The target is a helix-turn-helix domain-containing protein from an uncultured Caudovirales phage.

Target sequence: MSARARATDPWTSMDAAMRVATQPLKSRILYLFEEHRYPLTDEQLIALYRKQAISYRWSLASDSGIRSRRSELVDEGELIDTGRTELTVSGRHTTLWGLPWLLS

Starting nanobody, numbered sequentially along its chain: DVQLVESGGGLVQAGGSLRLSCAASGFSFRYTPLYWGRQAPGKGREWVSGINADGSVTAYASSVKGRFTISRDNAKNTLYLQMNNLKPEDTALYYCVKSRFPQPIGTPLDEGLNYWGQGTQVTVSS

Folding the sequences together gives this model.
């Protein structure tokens, strides 16, 4: 791993422009599923986002914003309902979401 | 597991054209910026071109600008590099590259955090 890169590096500026995503929260959510490699409930996703946002210096996101982007990713087919649930701390069943290509 | 499989390389005379393809799987392609890199014999790796997730922003190394065109087809999970007016100095192993990790705006890419394909050889004869 290289020690660091500089903000004035032309390739760094080019890459920063490439990373200006139209939906940066969706990209980050998908990354979390990819690295986690197991299905997540919304509560687990939100907790993971909060933890990783500090480490990765991502902007804050509201619980409802994360849920909404997750719902849109499901509508788009980027995430799916796994057909499995998990119990919340209150004992309610909640959906486990997953990446379709990791579930086969 | 992330897979990046390049194809379309070959032997071509100077002034010729090639179109490289990269078939990608194991990540959410339509939300991921992608790049082409290359490595000439005995040289370090060089960034060639980049494209953002929806294809609306592209960038090129100065040595290839005006000759190479990056594109993507998000329905087919495929990245392309159209290479025109090829020169002997374009001879290299060409790699499809994915950043391992989405970083905040303005954070430089760390070369060690990228996934690189196996490469496809392009050889341009004079």
């Amino acid at each position: 791993m290289s020690a660091r890169a500089r903000a004035t590096d032309p390739w760094t500026s080019m890459d920063a422009a490439m990373r200006v995503a139209t939906q940066p929260l969706k990209s980050r959510i998908l990354y979390l599923f990819e690295e986690h490699r197991y299905p997540l409930t919304d509560e687990q996703l939100i907790a993971l986002y909060r933890k990783q946002a500090i480490s990765y210096r991502w902007s804050l996101a509201s619980d409802s914003g994360i849920r909404s982007r997750r719902s849109e990713l499901v509508d788009e087919g980027e995430l799916i309902d796994t057909g499995r649930t998990e119990l919340t701390v209150s004992g309610r069943h909640t959906t486990l979401w997953g990446l379709p290509w990791l579930l086969s | 597991d992330v897979q990046l499989v390049e194809s379309g390389g070959g032997l071509v005379q100077a002034g010729g054209s090639l179109r490289l393809s990269c078939a990608a799987s194991g990540f959410s392609f339509r939300y991921t910026p992608l790049y082409w890199g290359r490595q000439a014999p005995g040289k370090g790796r060089e960034w060639v071109s980049g494209i953002n997730a929806d294809g609306s922003v592209t960038a090129y190394a100065s040595s290839v600008k005006g000759r190479f065109t990056i594109s993507r087809d998000n329905a087919k999970n495929t990245l392309y590099l159209q290479m025109n007016n090829l020169k002997p100095e374009d001879t290299a192993l060409y790699y499809c590259v994915k950043s391992r990790f989405p970083q905040p705006i303005g954070t430089p890419l760390d070369e060690g955090l990228n996934y690189w394909g196996q490469g496809t050889q392009v050889t341009v004869s004079s």

All structures and outcomes here come from comparing computer-predicted complexes, not from measurement.

## Step 1

Q: Binder D110, in CDR3, has no consistent contact with the target. What does D110L do?

A: The variant ranks lower than the parent, the best design so far, and is dropped. It cannot be placed reliably on the target, so contacts offer no explanation.

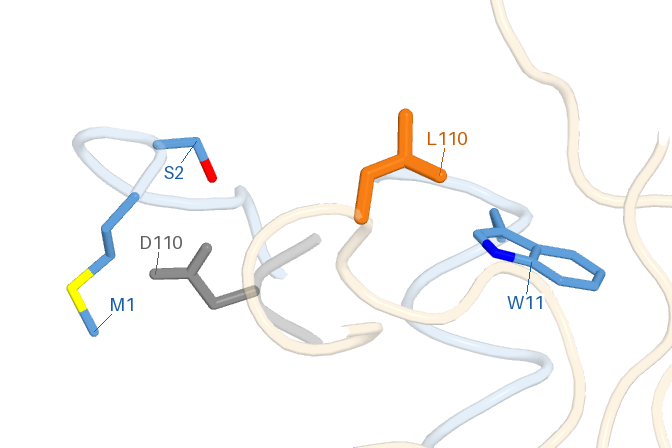
D110L overlaid on the parent's pose near target M1, S2 and W11, with the old side chain gray, the new one orange and target residues blue. Dashes in these pictures mark polar contacts in a single prediction; the description keeps to bonds found in a majority of the models.

## Step 2

Q: In CDR1, binder S28 rests against target L30 and hydrogen-bonds to E34 through both backbone and side chain. In CDR3, L109 touches target D15. How does S28Y+L109F fare?

A: Predicted affinity falls sharply, and the parent stays. No dependable pose emerges. Tyrosine probably cannot reproduce serine's short reach to E34, but either substitution could be responsible.

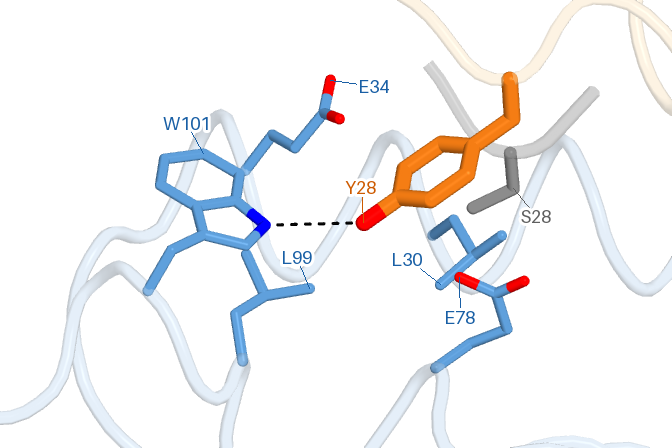
S28Y with target L30, E34, E78, L99 and W101.

## Step 3

Q: Binder F101, in CDR3, lies against target Y31 and Y56, while I105 makes no lasting contact. What follows from F101R+I105Y?

A: The pair is predicted to bind more tightly and becomes the parent. R101 keeps both tyrosine contacts, Y105 reaches target R19, and binder R30 gains a salt bridge to target E76. Arginine pairs well with aromatic rings, so both new residues may help, though their shares cannot be separated.

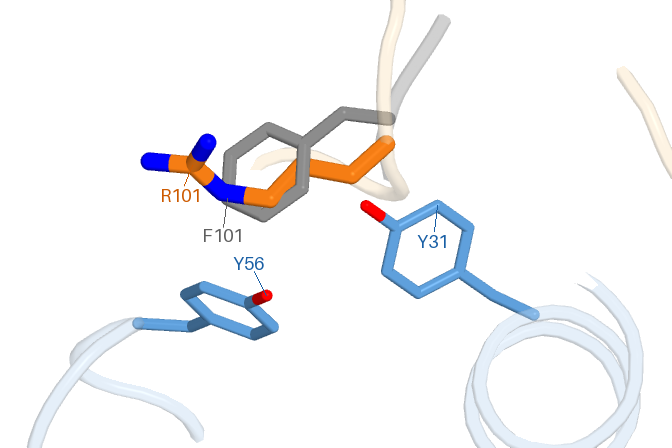
F101R with target Y31 and Y56.

## Step 4

Q: Binder Y31, in CDR1, contacts target Q23, K26, S27, L30, L73 and E78, and hydrogen-bonds to E76. How does Y31V compare?

A: It underperforms in silico and is discarded. Valine retains only L30 and E78. The binder shifts, gaining a backbone hydrogen bond from T107 to target R19 and losing the salt bridge from D1 to target R37. The site likely needs tyrosine's long, flat ring and terminal hydroxyl.

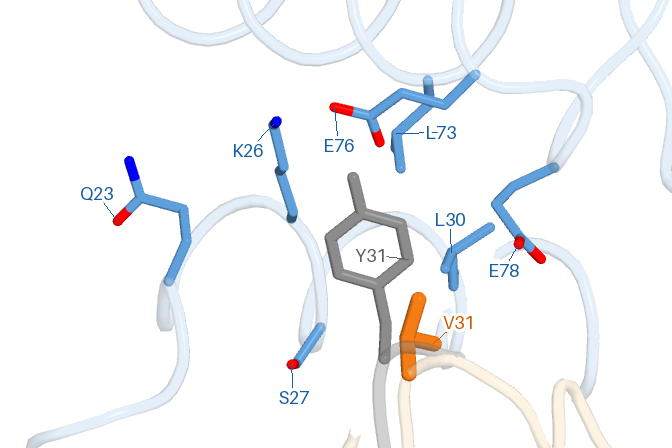
Y31V with target Q23, K26, S27, L30, L73, E76 and E78.

## Step 5

Q: Binder S28 sits against a target helix, touching L30 and hydrogen-bonding to E34. What is the effect of S28R?

A: The design is predicted to bind far more weakly, so serine stays. There is no trustworthy pose to inspect. Although arginine complements glutamate in charge, serine's compact hydrogen-bonding geometry probably matters more here.

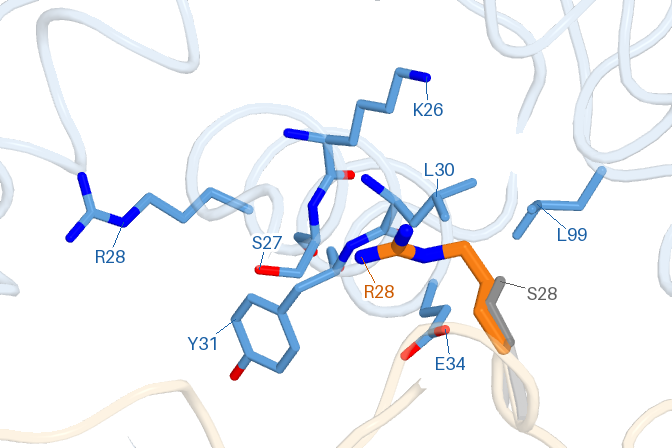
S28R overlaid on the parent's pose near target K26, S27, R28, L30, Y31, E34 and L99.

## Step 6

Q: Binder G26, in CDR1, only grazes target W101. What happens with G26L?

A: The ranking hardly moves, and the parent is kept. Leucine settles against W101, while binder R30 stops packing against target E76. The added hydrophobic contact may be too peripheral to count for much.

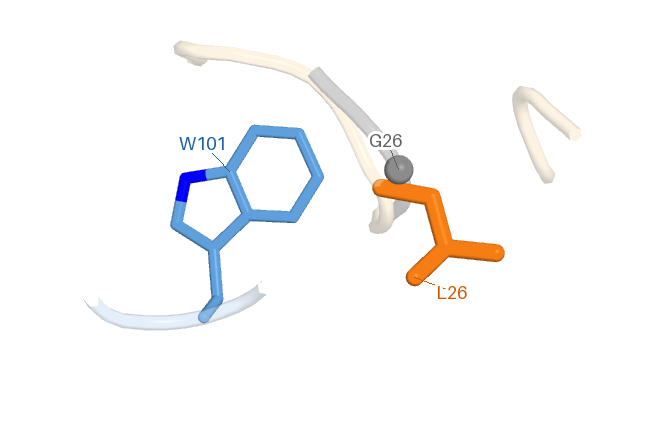
G26L with target W101.

## Step 7

Q: In CDR1, binder R30 forms a salt bridge with target E76. Binder Y31 hydrogen-bonds to the same glutamate and nestles among K26, L30, L73 and their neighbors. Where does R30T+Y31N rank?

A: Far lower, and it is dropped. The complex has no well-defined pose. Both short side chains probably fail to reach E76, and asparagine lacks the ring's packing surface, though neither substitution is tested alone.

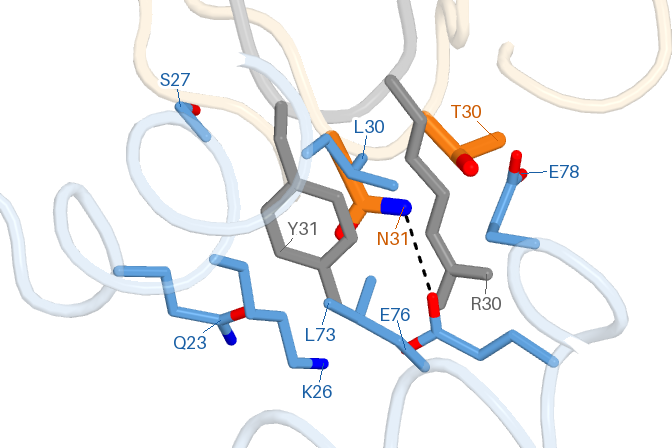
R30T+Y31N with target Q23, K26, S27, L30, L73, E76 and E78.

## Step 8

Q: Binder G26 skims target W101, and R100, in CDR3, skims target Y31. What does G26Y+R100K do?

A: Predicted affinity is essentially unchanged, so the parent stands. Y26 packs against W101 and makes a backbone hydrogen bond to it, while K100 stays marginal. Target E76 trades packing with binder R30 for binder Y31, and binder S62 gains a backbone hydrogen bond with target P10. Again, covering W101 seems to add little.

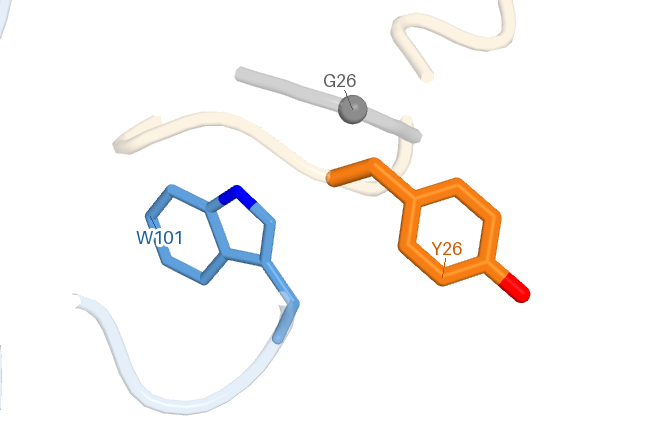
G26Y with target W101.

## Step 9

Q: Binder S28 hydrogen-bonds to target E34 and binder Y31 to target E76, with both touching target L30. How does S28Y+Y31W fare?

A: It ranks much worse and is set aside. No reliable pose is found. Tryptophan is aromatic but differs in shape and lacks the hydroxyl, so both side-chain hydrogen bonds are plausibly lost. S28Y also appears in step 2, so the fall cannot be pinned on tryptophan.

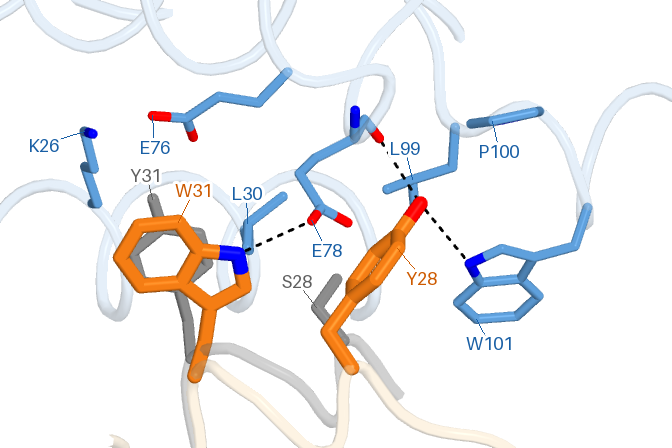
S28Y+Y31W with target K26, L30, E76, E78, L99, P100 and W101.

## Step 10

Q: In CDR2, binder V57 contacts target V20, and A59 lightly brushes target M14 and A17. What comes of V57T+A59D?

A: The variant ranks level with the parent and is not adopted. The pose moves, placing T57 on target M18 and D59 on M14, while binder P33 meets M18 and Y105 meets V20. This side of the interface appears to accommodate polar residues by rearranging.

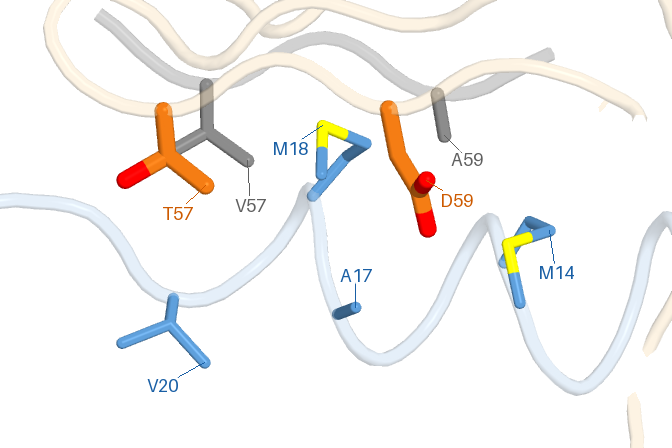
V57T+A59D with target M14, A17, M18 and V20.

## Step 11

Q: Binder A53, in CDR2, has no regular contact with the target. What does A53Y do?

A: Predicted affinity rises, making this the new parent. Tyrosine reaches P24 in a target loop. Aromatic rings stack well on proline, which likely outweighs two losses: binder D1's salt bridge to target R37 and binder Y31's packing against target E78.

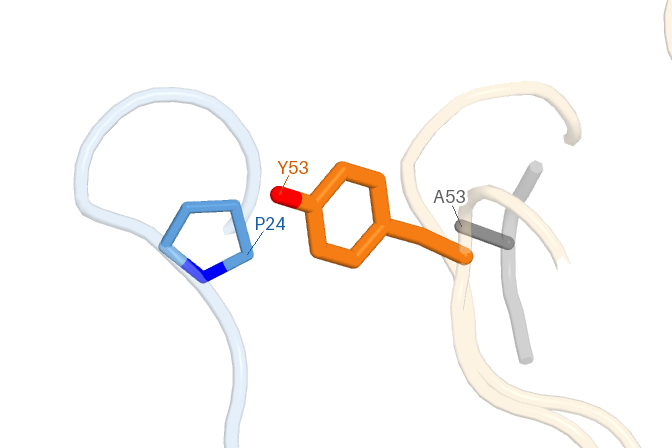
A53Y with target P24.

## Step 12

Q: Binder G50, in CDR2, makes only glancing contact with target V20. How does G50F compare?

A: The two rank about equally, and glycine stays. Phenylalanine contacts target M14, M18 and A21, and binder Y35 picks up M18 as the pose shifts. The ring suits these nonpolar partners, but making room for it may cancel the benefit.

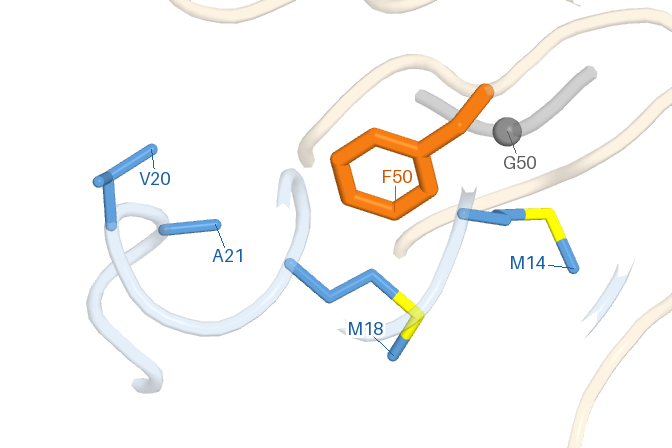
G50F with target M14, M18, V20 and A21.

## Step 13

Q: Binder D110 still lacks a consistent target partner. What is the effect of D110I?

A: Predicted affinity holds steady, and the parent is retained. Isoleucine finds no partner either. Contacts do not explain why it is tolerated when leucine, on an earlier parent, is not.

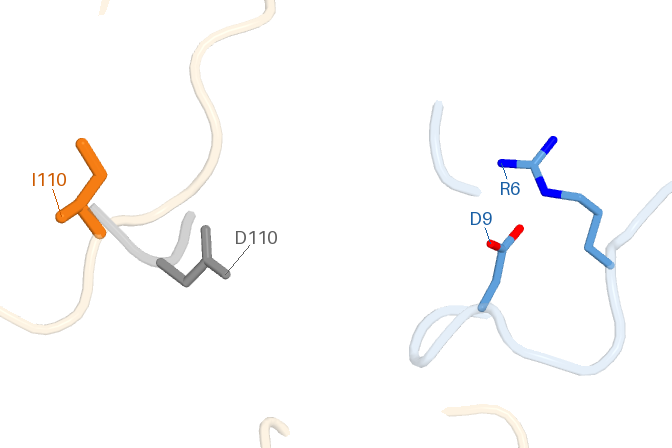
D110I with target R6 and D9.

## Step 14

Q: Binder N52, in CDR2, touches target V20. In CDR3, P102 sits among target Q23, R28, Y31 and W58, with a backbone hydrogen bond to W58. How does N52V+P102M fare?

A: It underperforms heavily in silico and is discarded. In a shifted pose, V52 meets target M18 and A21, while M102 touches only S27 and Y31. Binder S28's side-chain hydrogen bond moves from target E34 to E78, R30 loses its salt bridge to E76, and R101 leaves Y56. Proline's rigid ring probably seats CDR3, although N52V may share the blame.

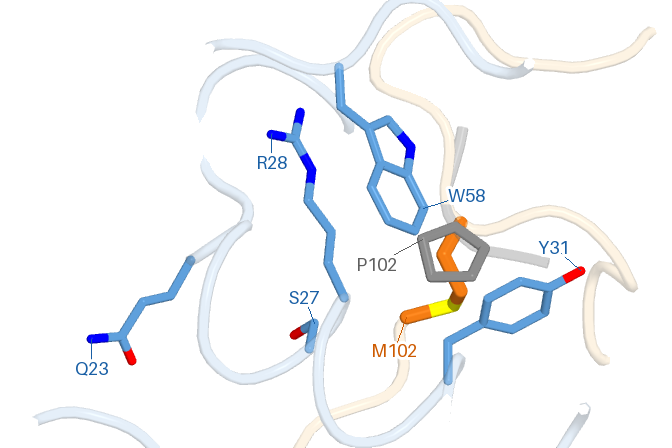
P102M with target Q23, S27, R28, Y31 and W58.

## Step 15

Q: Binder Y31 now hydrogen-bonds to target Q23, K26, S27 and E76, and packs against K26, S27, L30 and L73. Binder R100 scarcely touches target Y31. What follows from Y31R+R100F?

A: Predicted affinity drops steeply, leaving the parent in place. The binder's position is unresolved. Losing the tyrosine is the likelier cause, given step 4, but R100F is not tested separately.

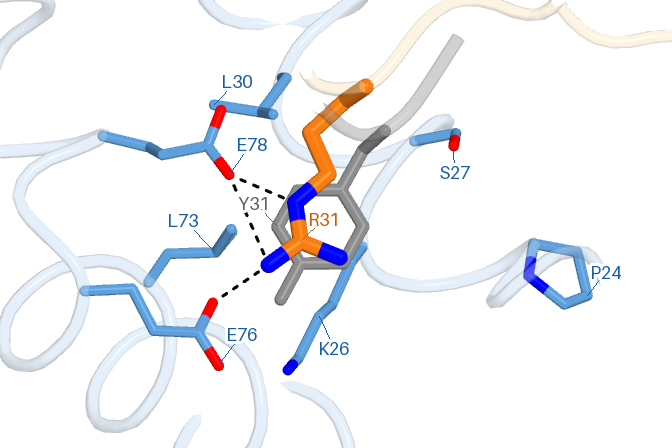
Y31R with target P24, K26, S27, L30, L73, E76 and E78.

## Step 16

Q: Binder P102 is cradled by target Q23, R28, Y31 and W58, while D110 makes no steady contact. Where does P102K+D110G rank?

A: Far below the parent, which is kept. The pose shifts, K102 touches only target E35, and G110 just brushes W11. Binder R101 loses both target tyrosines, although P104 picks up Y56. As in step 14, a flexible chain seems a poor replacement for proline, but glycine could also loosen the loop.

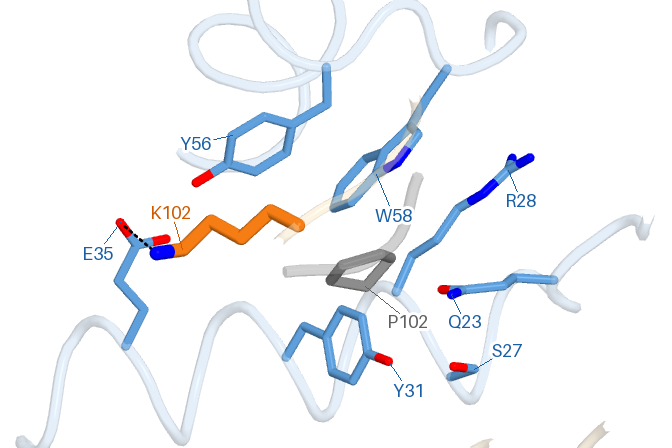
P102K with target Q23, S27, R28, Y31, E35, Y56 and W58.

## Step 17

Q: Binder S28 still touches target L30 and hydrogen-bonds to E34 through its backbone and hydroxyl. What happens with S28P?

A: The variant is predicted to bind more weakly and is dropped. Proline keeps L30 and adds target W101, but has neither a backbone NH nor a hydroxyl to offer E34. Compactness alone appears insufficient.

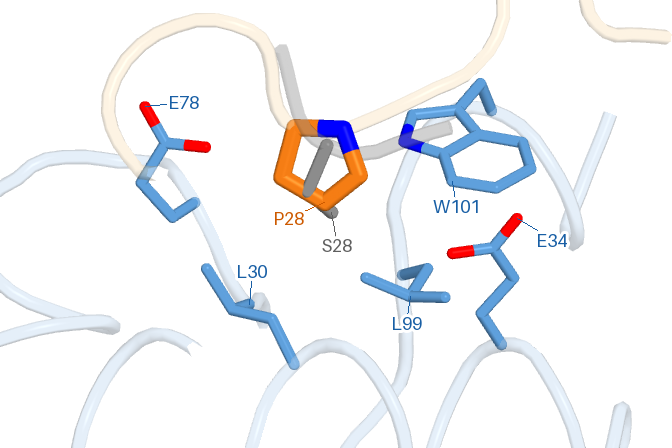
S28P with target L30, E34, E78, L99 and W101.

## Step 18

Q: Binder T58, in CDR2, lies just within reach of target V20. What does T58N do?

A: It ranks about the same, so threonine stays. The pose shifts and asparagine has no lasting contact, suggesting that this position contributes little.

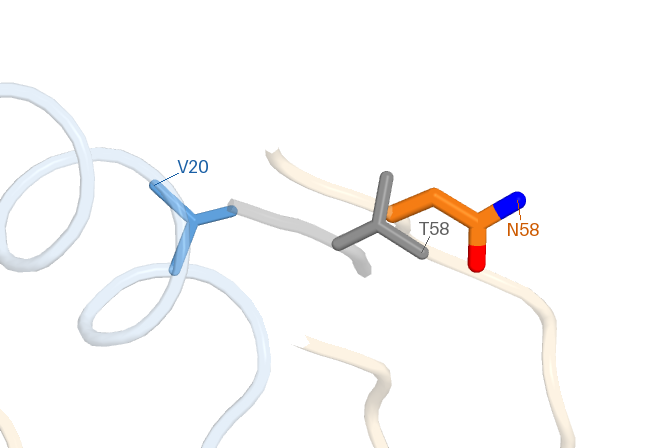
T58N with target V20.

## Step 19

Q: Binder S99, in CDR3, has no persistent contact with the target. How does S99L compare?

A: It outperforms the parent in silico and is carried forward. Leucine has no target partner either, but binder Y31 regains target E78 and binder A59 packs against target A17. The effect seems indirect, perhaps through better support of the binder's loops.

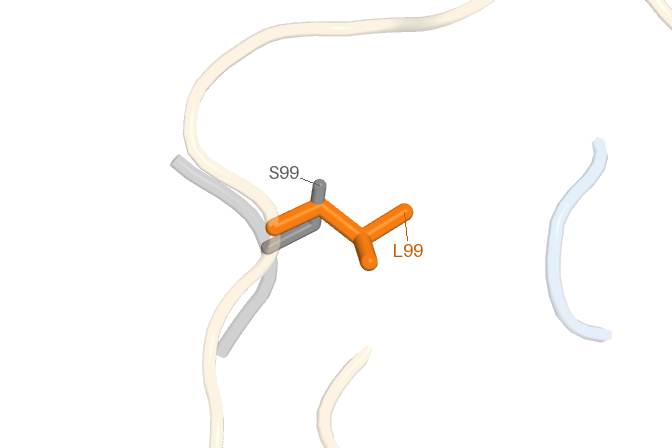
S99L, with no target residue close enough to be drawn.

## What the target wants

The best design carries A53Y+S99L+F101R+I105Y. It ranks far higher than the start, and its predicted interface is moderately confident.

Final sequence: DVQLVESGGGLVQAGGSLRLSCAASGFSFRYTPLYWGRQAPGKGREWVSGINYDGSVTAYASSVKGRFTISRDNAKNTLYLQMNNLKPEDTALYYCVKLRRPQPYGTPLDEGLNYWGQGTQVTVSS

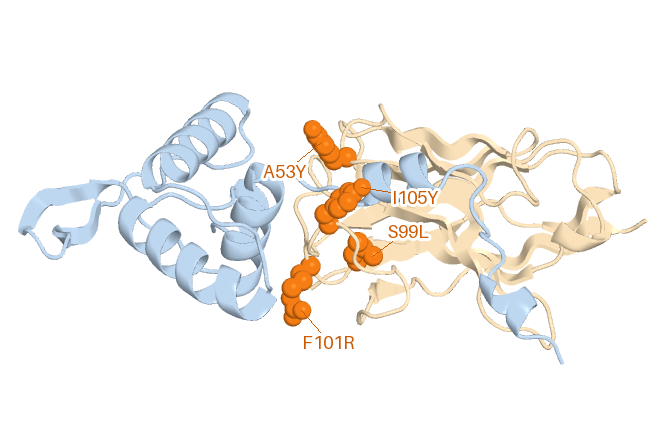
The final complex, with the target pale blue, the binder pale orange and side chains that differ from the start as orange spheres.

The predictions favor keeping three binder anchors. S28 supplies a small hydrogen-bond donor for target E34. Y31 fits a ring among target K26, S27, L30 and L73 and hydrogen-bonds to E76. P102 sets a rigid ring against target R28, Y31 and W58, though it is only ever replaced alongside another residue.

Around these anchors, the predictions favor an aromatic ring at binder position 53 for target P24, and leucine at 99, apparently for internal support. They also favor R101 and Y105 as a pair. In the final model, R101 lies against target Y31 and Y56 and hydrogen-bonds to Y31, while Y105 rests on target M18.

Extra bulk at binder positions 26 and 50 adds contacts without a predicted gain, and the substitutions tried at 57, 58 and 59 make little difference. Above all, the predictions argue against replacing binder S28, Y31 or P102, even with a residue whose charge looks complementary: shape and hydrogen-bond geometry appear to matter more.